Designing a nanobody against a Chryseobacterium sorting domain protein

A binding site made mostly of β-strands, with polar and greasy side chains intermixed, poses a problem of balance. Covering its valine and isoleucine removes hydrocarbon from water, which is favorable. Covering its glutamines, asparagines and lysines is costly unless the binder replaces the hydrogen bonds that water supplied. Our site belongs to a secretion system C-terminal sorting domain-containing protein from Chryseobacterium, and our binder is a 120-residue nanobody (VHH).

The target, possibly one domain of the protein: MKNLTTIFILLFLSLFSTSFTDHQNQWENEITECGLRMKFVKLRKTQEFEVPCKSQTKKFVIDYQLNNETVKLNFYNKSKKLIQSAELSGISKKEVSLDYSGSFVVQISSKGGTGSVVIRTN

The starting nanobody: EVQLAESGGGLVEPGGSLRLSCAASGRIFSIELMGWGRQAPGKQRELVATIGSDGKANYVDSVKGRFTISRDNAKNTVYLQMNSLKPEDTAVYYCNALVLLSPNNPKESWGQGTQVTVSS

Predicted starting complex, target first:
Amino acid sequence: MKNLTTIFILLFLSLFSTSFTDHQNQWENEITECGLRMKFVKLRKTQEFEVPCKSQTKKFVIDYQLNNETVKLNFYNKSKKLIQSAELSGISKKEVSLDYSGSFVVQISSKGGTGSVVIRTN
Amino acid sequence: EVQLAESGGGLVEPGGSLRLSCAASGRIFSIELMGWGRQAPGKQRELVATIGSDGKANYVDSVKGRFTISRDNAKNTVYLQMNSLKPEDTAVYYCNALVLLSPNNPKESWGQGTQVTVSS
């Protein structure tokens, strides 16, 4: 509980900071209910985002527009257990099913991925 | 800030060709990724093709072998050569760019669109 509150505050502040002040060398991102929008150039640092989700849905859509570098997404539950992965490059749409409902953590990593990734329902 | 101007749309018969152009302007440090999306009436916008600053292109399966994306970095312009057009290609085509406004300030921009209609 207390540790989750601290992590939530840090993720929350990071979201609002990156949304308000791009000149701080931050990638642009937006966390929504059951969703995440990211834009990045030459992504090399692994990043994690906690995505709140009260829905019972386990099915998500990933829309992406990327260069040829692979971008990897890992989905974790609150206990940091891996529940799903996706590898993305180029442009497409991918459906993923999580064997899990509720809030989750998305880890994003790459060796130079550039573009945008949107995780959403429907 | 960043403006994308599409041109080259029109009416064409099935099997025909069109070439779309999109010029980027404004205060831009660099253009990192350019591409094209399309939206048919009553449907969601779908991505079609992208091209990176290294010149490497990516396409969705439905247009591979028929469409070719290219860019002219000196003119900040991207092109989409569309061959063997089908009625299913009928849509508004939107130019897209991911730019840096400054070294660590990315911005995504979309154009206003150009209509492509493929009908007999």

All structures and outcomes here are computed predictions, plausible but unverified by measurement. Numbering runs sequentially along each chain and follows no antibody scheme. Edits are always to the binder, and each mutant is made from the running best, initially the starting nanobody.

Mutant 1. We begin with p.Leu98Arg + p.Leu100Ser in CDR3. Leu98 rests against target Val41, Thr114 and Gly115, and Leu100 also meets Val41. Against the target, this mutant is predicted to perform far worse than the running best. It has no reliable placement, so its new contacts are unknown. Replacing two leucines with a charge and a small hydroxyl probably strips the nonpolar cover from this patch.

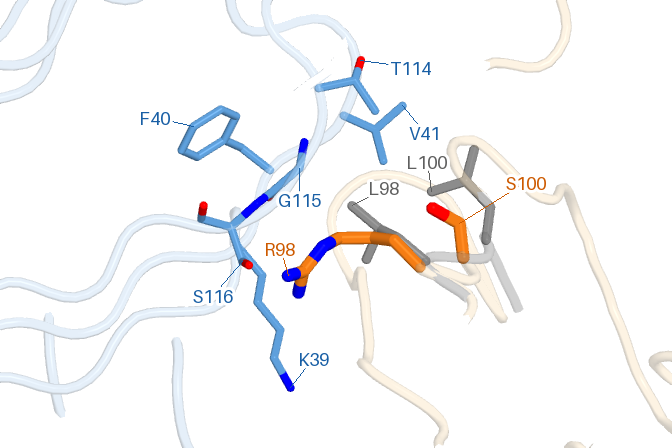
The p.Leu98Arg + p.Leu100Ser mutant is laid onto the earlier pose near target Val41, Thr114 and Gly115, with old side chains gray, new ones orange and target residues blue. Throughout, dashed lines are the polar contacts of just the one model drawn; some don't hold up in repeat predictions, and the text doesn't count them.

Mutant 2. Consider p.Asn96Lys + p.Glu108Tyr, also in CDR3. Asn96 hydrogen-bonds to target Gln65, and Glu108 forms a salt bridge with target Lys39. The mutant is expected to bind worse. Its position on the target is uncertain. Two polar pairings are at risk together, and we cannot divide the cost between them.

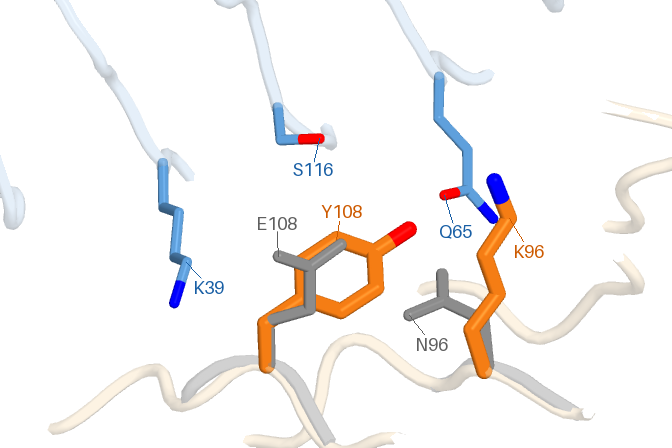
The p.Asn96Lys + p.Glu108Tyr mutant is overlaid on the earlier pose beside target Lys39, Gln65 and Ser116.

Mutant 3. The binder is changed by p.Leu100Ile + p.Pro106His, at CDR3 residues that lie against target Val41 and Trp27 respectively. What follows for predicted binding is impairment. No dependable arrangement emerges. Proline rings often sit well on aromatic faces, and isoleucine branches closer to the backbone than leucine, so either edit could spoil a fit.

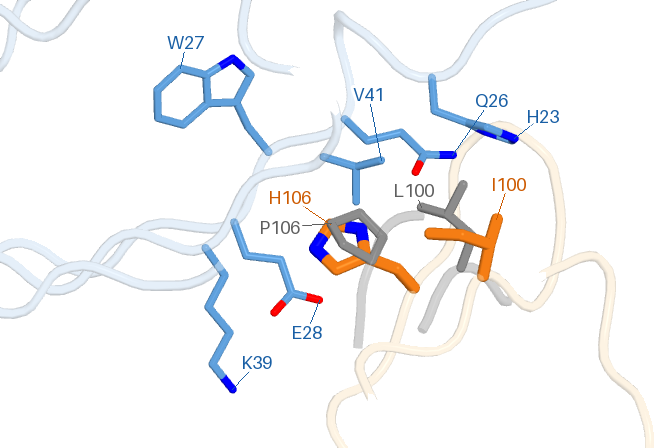
The edits p.Leu100Ile + p.Pro106His appear with target Gln26, Trp27, Lys39 and Val41.

Mutant 4. Next comes p.Thr50Arg + p.Leu98His. Thr50, in CDR2, touches target Gln65 and Ile91, while Leu98 covers target Val41, Thr114 and Gly115. The computed performance falls far below that of the running best. The binder cannot be placed with confidence. Arginine may be too long for the threonine's space, and histidine too polar for the leucine's.

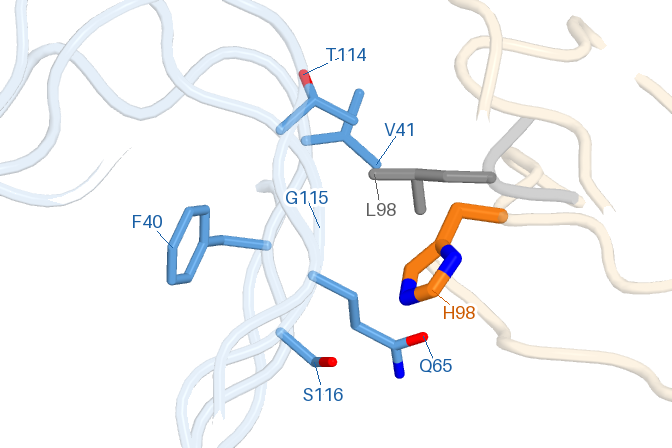
The edit p.Leu98His is shown among target Val41, Gln65, Thr114 and Gly115.

Mutant 5. Take p.Gly35Lys + p.Asn58Leu. Gly35 in CDR1 only grazes target Gln65, whereas Asn58 in CDR2 hydrogen-bonds to target Asn68 and lies against target Gly90. The mutant is predicted to bind worse. Its contacts are unresolved, but a leucine side chain cannot make that hydrogen bond, and lysine may lack room where glycine sits.

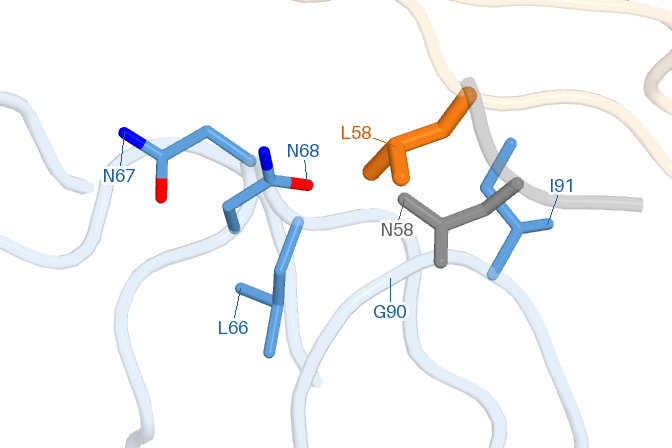
The edit p.Asn58Leu is drawn beside target Asn68, Gly90 and Ile91.

Mutant 6. The single edit p.Leu100Gly alters a CDR3 residue that leans on target Val41. The modelled consequence is weaker binding. Although the new geometry is uncertain, this loss belongs to one position. Glycine presumably gives up the nonpolar contact and may also loosen the loop.

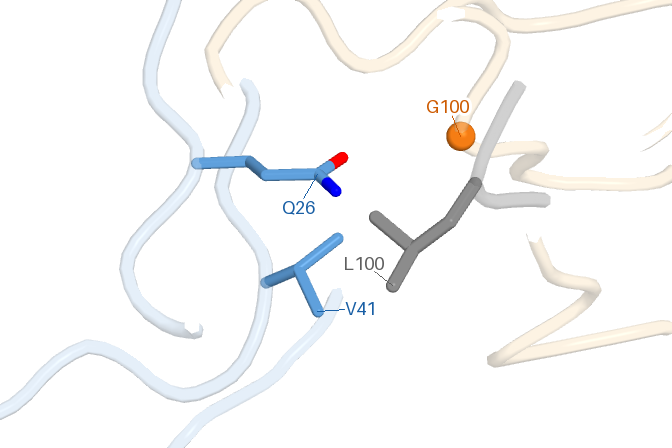
The edit p.Leu100Gly appears with target Gln26 and Val41.

Mutant 7. In CDR1, p.Glu32Asp + p.Gly35Tyr changes a glutamate lying on target Val41 and the glycine that skims target Gln65. This mutant is computed to perform worse than the running best. No trustworthy complex results. The shorter aspartate might fail to reach the valine, or the tyrosine ring might crowd the interface.

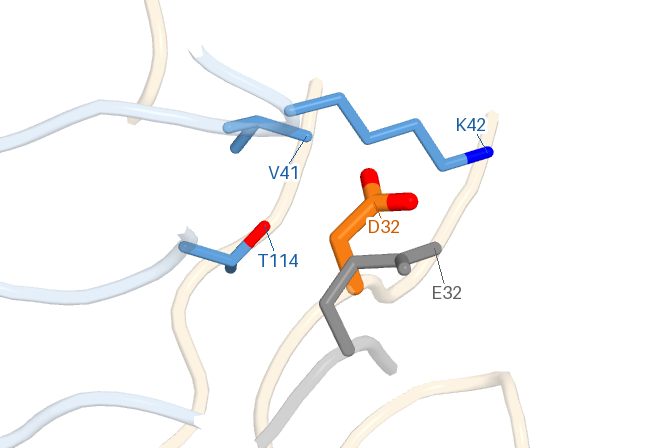
The edit p.Glu32Asp is shown near target Val41, Lys42 and Thr114.

Mutant 8. With p.Leu98Gly + p.Leu100Gln we revisit the leucines that together cover target Val41, Thr114 and Gly115. The mutant is expected to bind far worse. Its placement is too doubtful to assign contacts. As in mutant 1, both aliphatic side chains are gone, and the similar result with different replacements suggests that their absence is the cause.

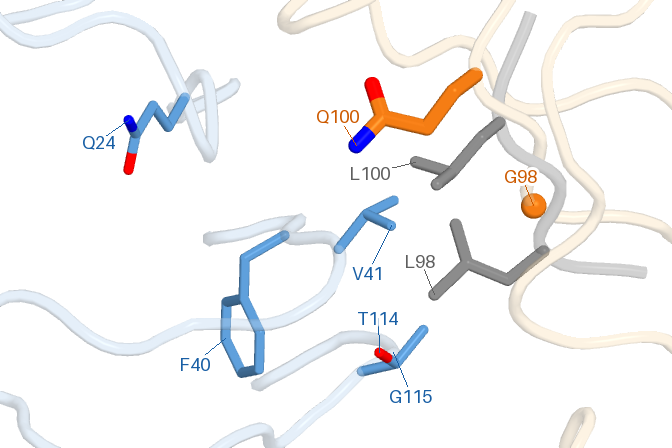
The edits p.Leu98Gly + p.Leu100Gln are drawn with target Val41, Thr114 and Gly115.

Mutant 9. The binder receives p.Leu33Asp + p.Asn105Arg. Leu33 in CDR1 lies along the target strand at Gln65, Leu66 and Asn67, while Asn105 in CDR3 has no lasting partner. Predicted binding is impaired. The complex is poorly defined. Burying a carboxylate in place of leucine is a likely cost, though the arginine may contribute.

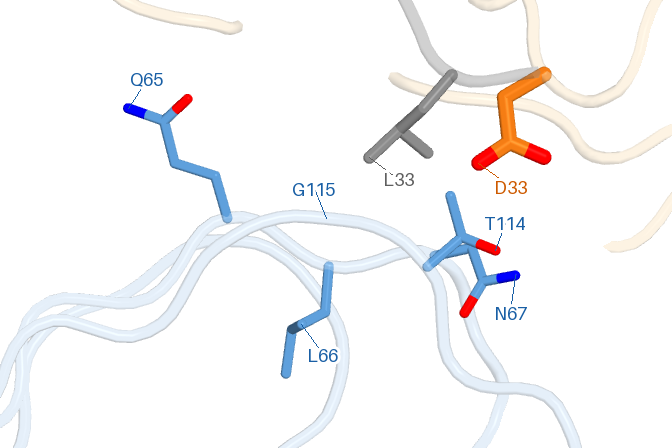
The edit p.Leu33Asp appears beside target Gln65, Leu66 and Asn67.

Mutant 10. The edit p.Tyr59Arg replaces a CDR2 residue that only brushes target Ile91. Predicted performance is on par with the running best, and the edit is not kept. Arginine makes the same faint contact, which suggests that this side chain contributes little to the interface.

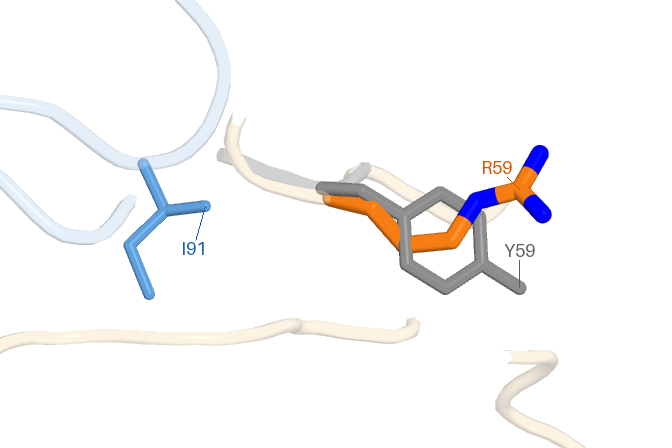
The edit p.Tyr59Arg is shown with target Ile91.

Mutant 11. Now take p.Leu98Ile + p.Glu108Gln, replacing the leucine over target Val41, Thr114 and Gly115 and the glutamate paired with target Lys39. The mutant is expected to bind about equally, so the starting design remains the running best. Ile98 keeps only the Gly115 contact. Gln108 loses the salt bridge but stays against Lys39 and hydrogen-bonds to target Gln65. Both edits may be tolerated, or a gain from one may offset a loss from the other.

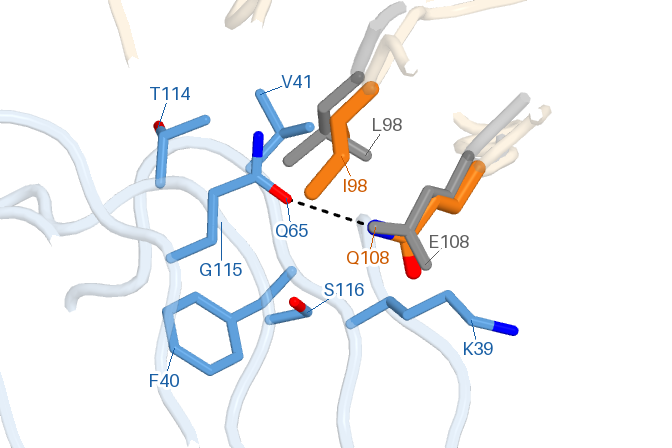
The edits p.Leu98Ile + p.Glu108Gln appear among target Lys39, Val41, Gln65 and Gly115.

Mutant 12. The binder is changed by p.Pro103Gln + p.Asn105Ser, at two CDR3 positions without persistent target contacts. What follows for predicted binding is enhancement, and this becomes the running best. Gln103 makes a backbone hydrogen bond with target His23, and Ser105 lightly touches target Thr21 and His23. Elsewhere, binder Thr50 gains a hydrogen bond to target Gln65, and binder Leu98 and Pro106 settle against target Lys39 as binder Glu108 loses its close contact there. Removing proline may let the loop reseat, but neither edit is tested alone.

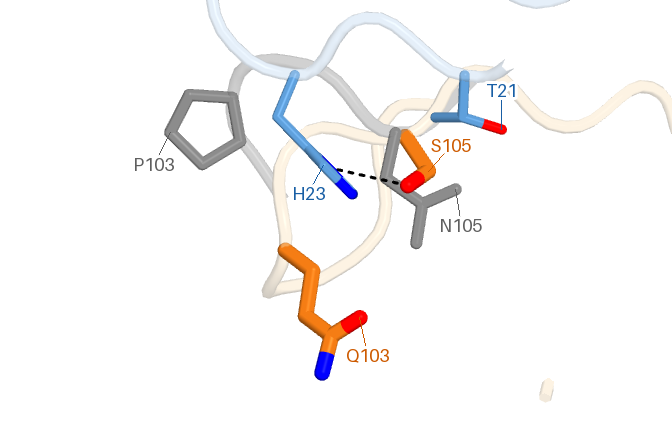
The edits p.Pro103Gln + p.Asn105Ser are shown near target Thr21 and His23, with the old binder laid onto the new pose.

Mutant 13. The edit p.Asn58Thr replaces the CDR2 asparagine that hydrogen-bonds to target Asn68 and touches target Gly90. The mutant is predicted to bind better, and the edit is carried forward. Threonine makes the same contacts, so they do not explain the gain. Perhaps its compact, branched side chain steadies the strand while still offering the polar group that the leucine of mutant 5 lacks.

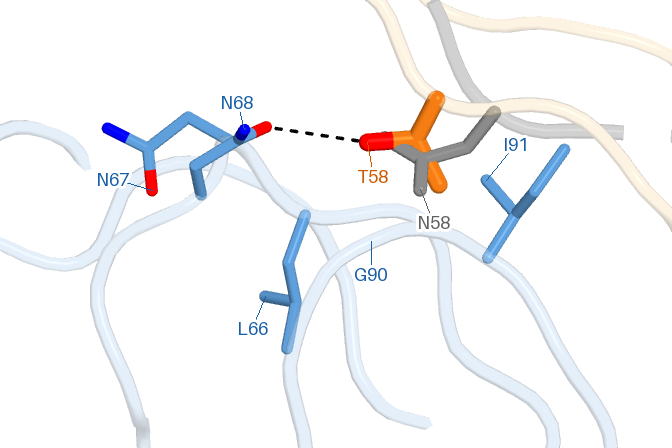
The edit p.Asn58Thr is drawn with target Asn68, Gly90 and Ile91.

Mutant 14. Consider p.Asn104Ser + p.Glu108Met in CDR3. In the running best, Asn104 just reaches target Gln26, and Glu108 only skims target Lys39, Gln65 and Ser116. The mutant is computed to perform better than the running best and replaces it. Both new residues keep the same marginal contacts, leaving the gain unexplained. Shedding a poorly paired charge could help, but so could the serine.

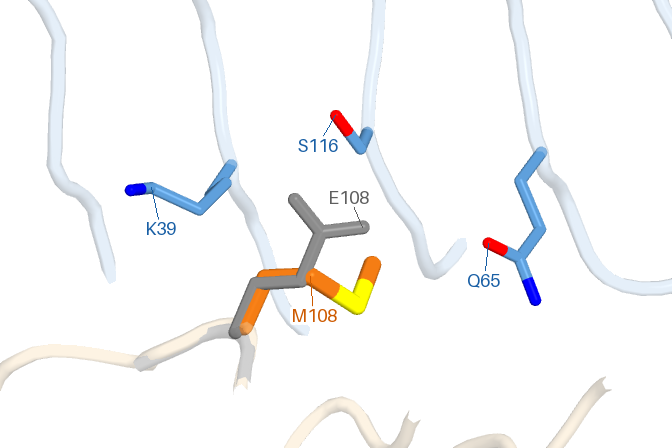
The edit p.Glu108Met appears beside target Lys39, Gln65 and Ser116.

Mutant 15. The pair p.Gly35Pro + p.Ala57Tyr alters small residues in CDR1 and CDR2 that graze target Gln65 and Asn68 respectively. The result is a severe impairment of predicted binding. No credible docking emerges. Proline may distort the backbone, or tyrosine may be too bulky. All three mutants that replace Gly35 lose ground, which hints at limited space, although each carries a second edit.

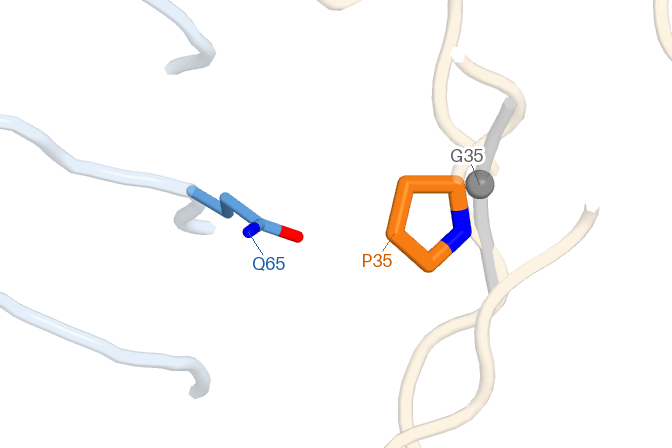
The edit p.Gly35Pro is shown with target Gln65.

Mutant 16. The edit p.Thr50Ile changes the CDR2 threonine that sits against target Gln65 and Ile91 and now hydrogen-bonds to the former. The mutant is expected to bind far worse. Isoleucine touches both residues but cannot form the bond. Binder Lys56 also loses target Asn68, and new contacts from binder Leu33 to target Thr114 and from binder Met108 to target Gln65 do not compensate. The likely lesson is that covering this glutamine calls for a well-placed polar partner.

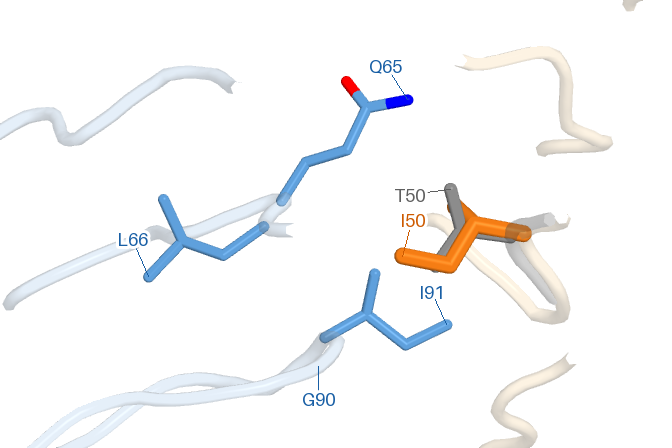
The edit p.Thr50Ile is drawn among target Gln65, Leu66, Gly90 and Ile91.

Mutant 17. In CDR3, p.Asn96Tyr + p.Pro106Asn replaces the asparagine bonded to target Gln65 and the proline nestled against target Gln26, Trp27 and Lys39. Modelled performance is far worse than that of the running best. The new contacts cannot be established. Mutants 2 and 3 also suffer when these positions change, so both residues plausibly matter, though neither is isolated.

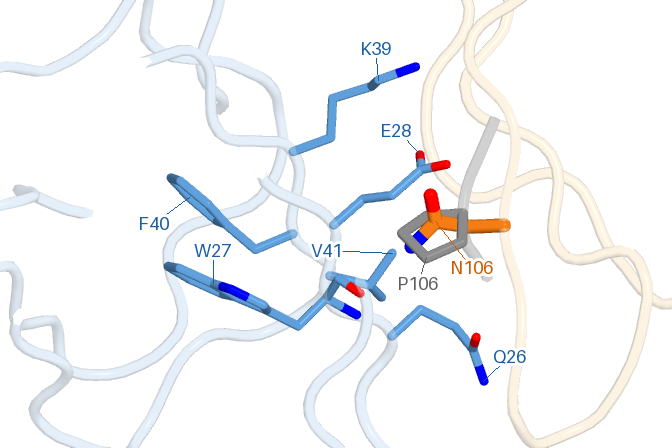
The edit p.Pro106Asn appears with target Gln26, Trp27 and Lys39.

Mutant 18. The binder receives p.Leu33Tyr + p.Leu100Ala. Leu33 lies along target Gln65, Leu66 and Asn67, and Leu100 meets target Gln26 and Val41. A large loss of predicted binding follows. The nanobody sits differently, with Tyr33 touching and hydrogen-bonding to target Ser116 and Ala100 finding no stable partner. Enlarging one leucine site while shrinking the other probably disrupts the original fit.

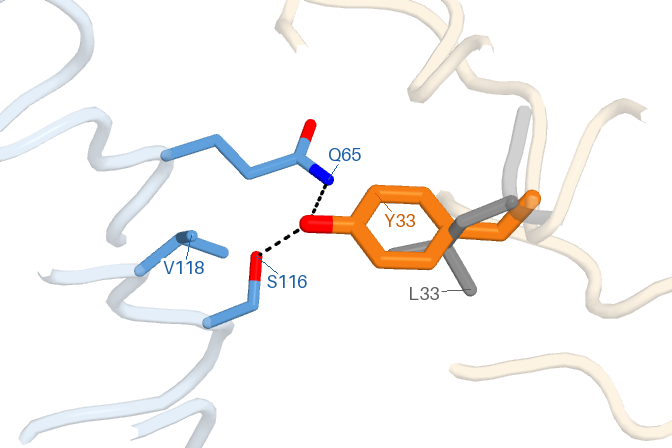
The edit p.Leu33Tyr is shown near target Gln65, Ser116 and Val118, with the old binder laid onto the new pose.

The best design overall is mutant 14, which carries p.Asn58Thr + p.Pro103Gln + p.Asn104Ser + p.Asn105Ser + p.Glu108Met. It is predicted to bind far better than the starting nanobody, with moderate confidence in the modelled interface.

Its sequence: EVQLAESGGGLVEPGGSLRLSCAASGRIFSIELMGWGRQAPGKQRELVATIGSDGKATYVDSVKGRFTISRDNAKNTVYLQMNSLKPEDTAVYYCNALVLLSQSSPKMSWGQGTQVTVSS

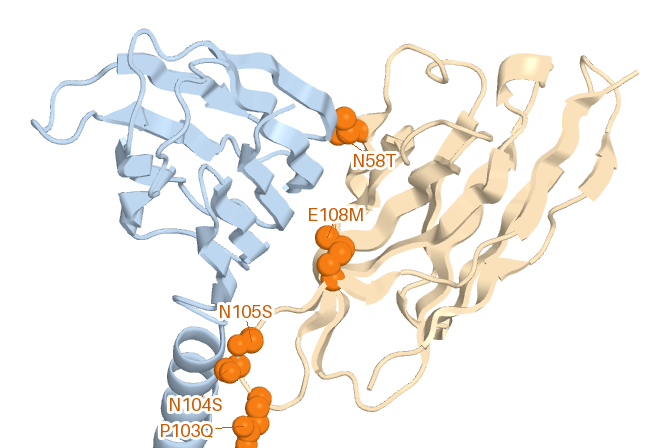
The whole final complex shows the target in pale blue and the binder in pale orange, with side chains that differ from the start as orange spheres.

What does this target want from a binder? Around target Gln65, the predictions favor compact hydrogen-bonding partners, binder Thr50 and Asn96, with the clearest evidence for the threonine. Nonpolar binder residues surround them: Leu33 follows the target strand, and the untested framework residues Leu47 and Val60 cover target Ile91. At binder position 58, beside target Gly90, threonine is preferred to asparagine, although its hydrogen bond to target Asn68 does not persist in the final model.

In CDR3, the predictions favor an aliphatic side chain at 98 against target Lys39 and Gly115, leucine at 100 against target Gln26 and Val41, and probably proline at 106 against target Trp27. The loosely engaged binder positions 103 to 105 and 108 offer room for change, and the starting salt bridge appears dispensable. The predictions argue against trimming the binder's leucines at 33, 98 and 100 or making them polar, against giving up its hydrogen bonds to target Gln65 and, more tentatively, against adding bulk at binder Gly35.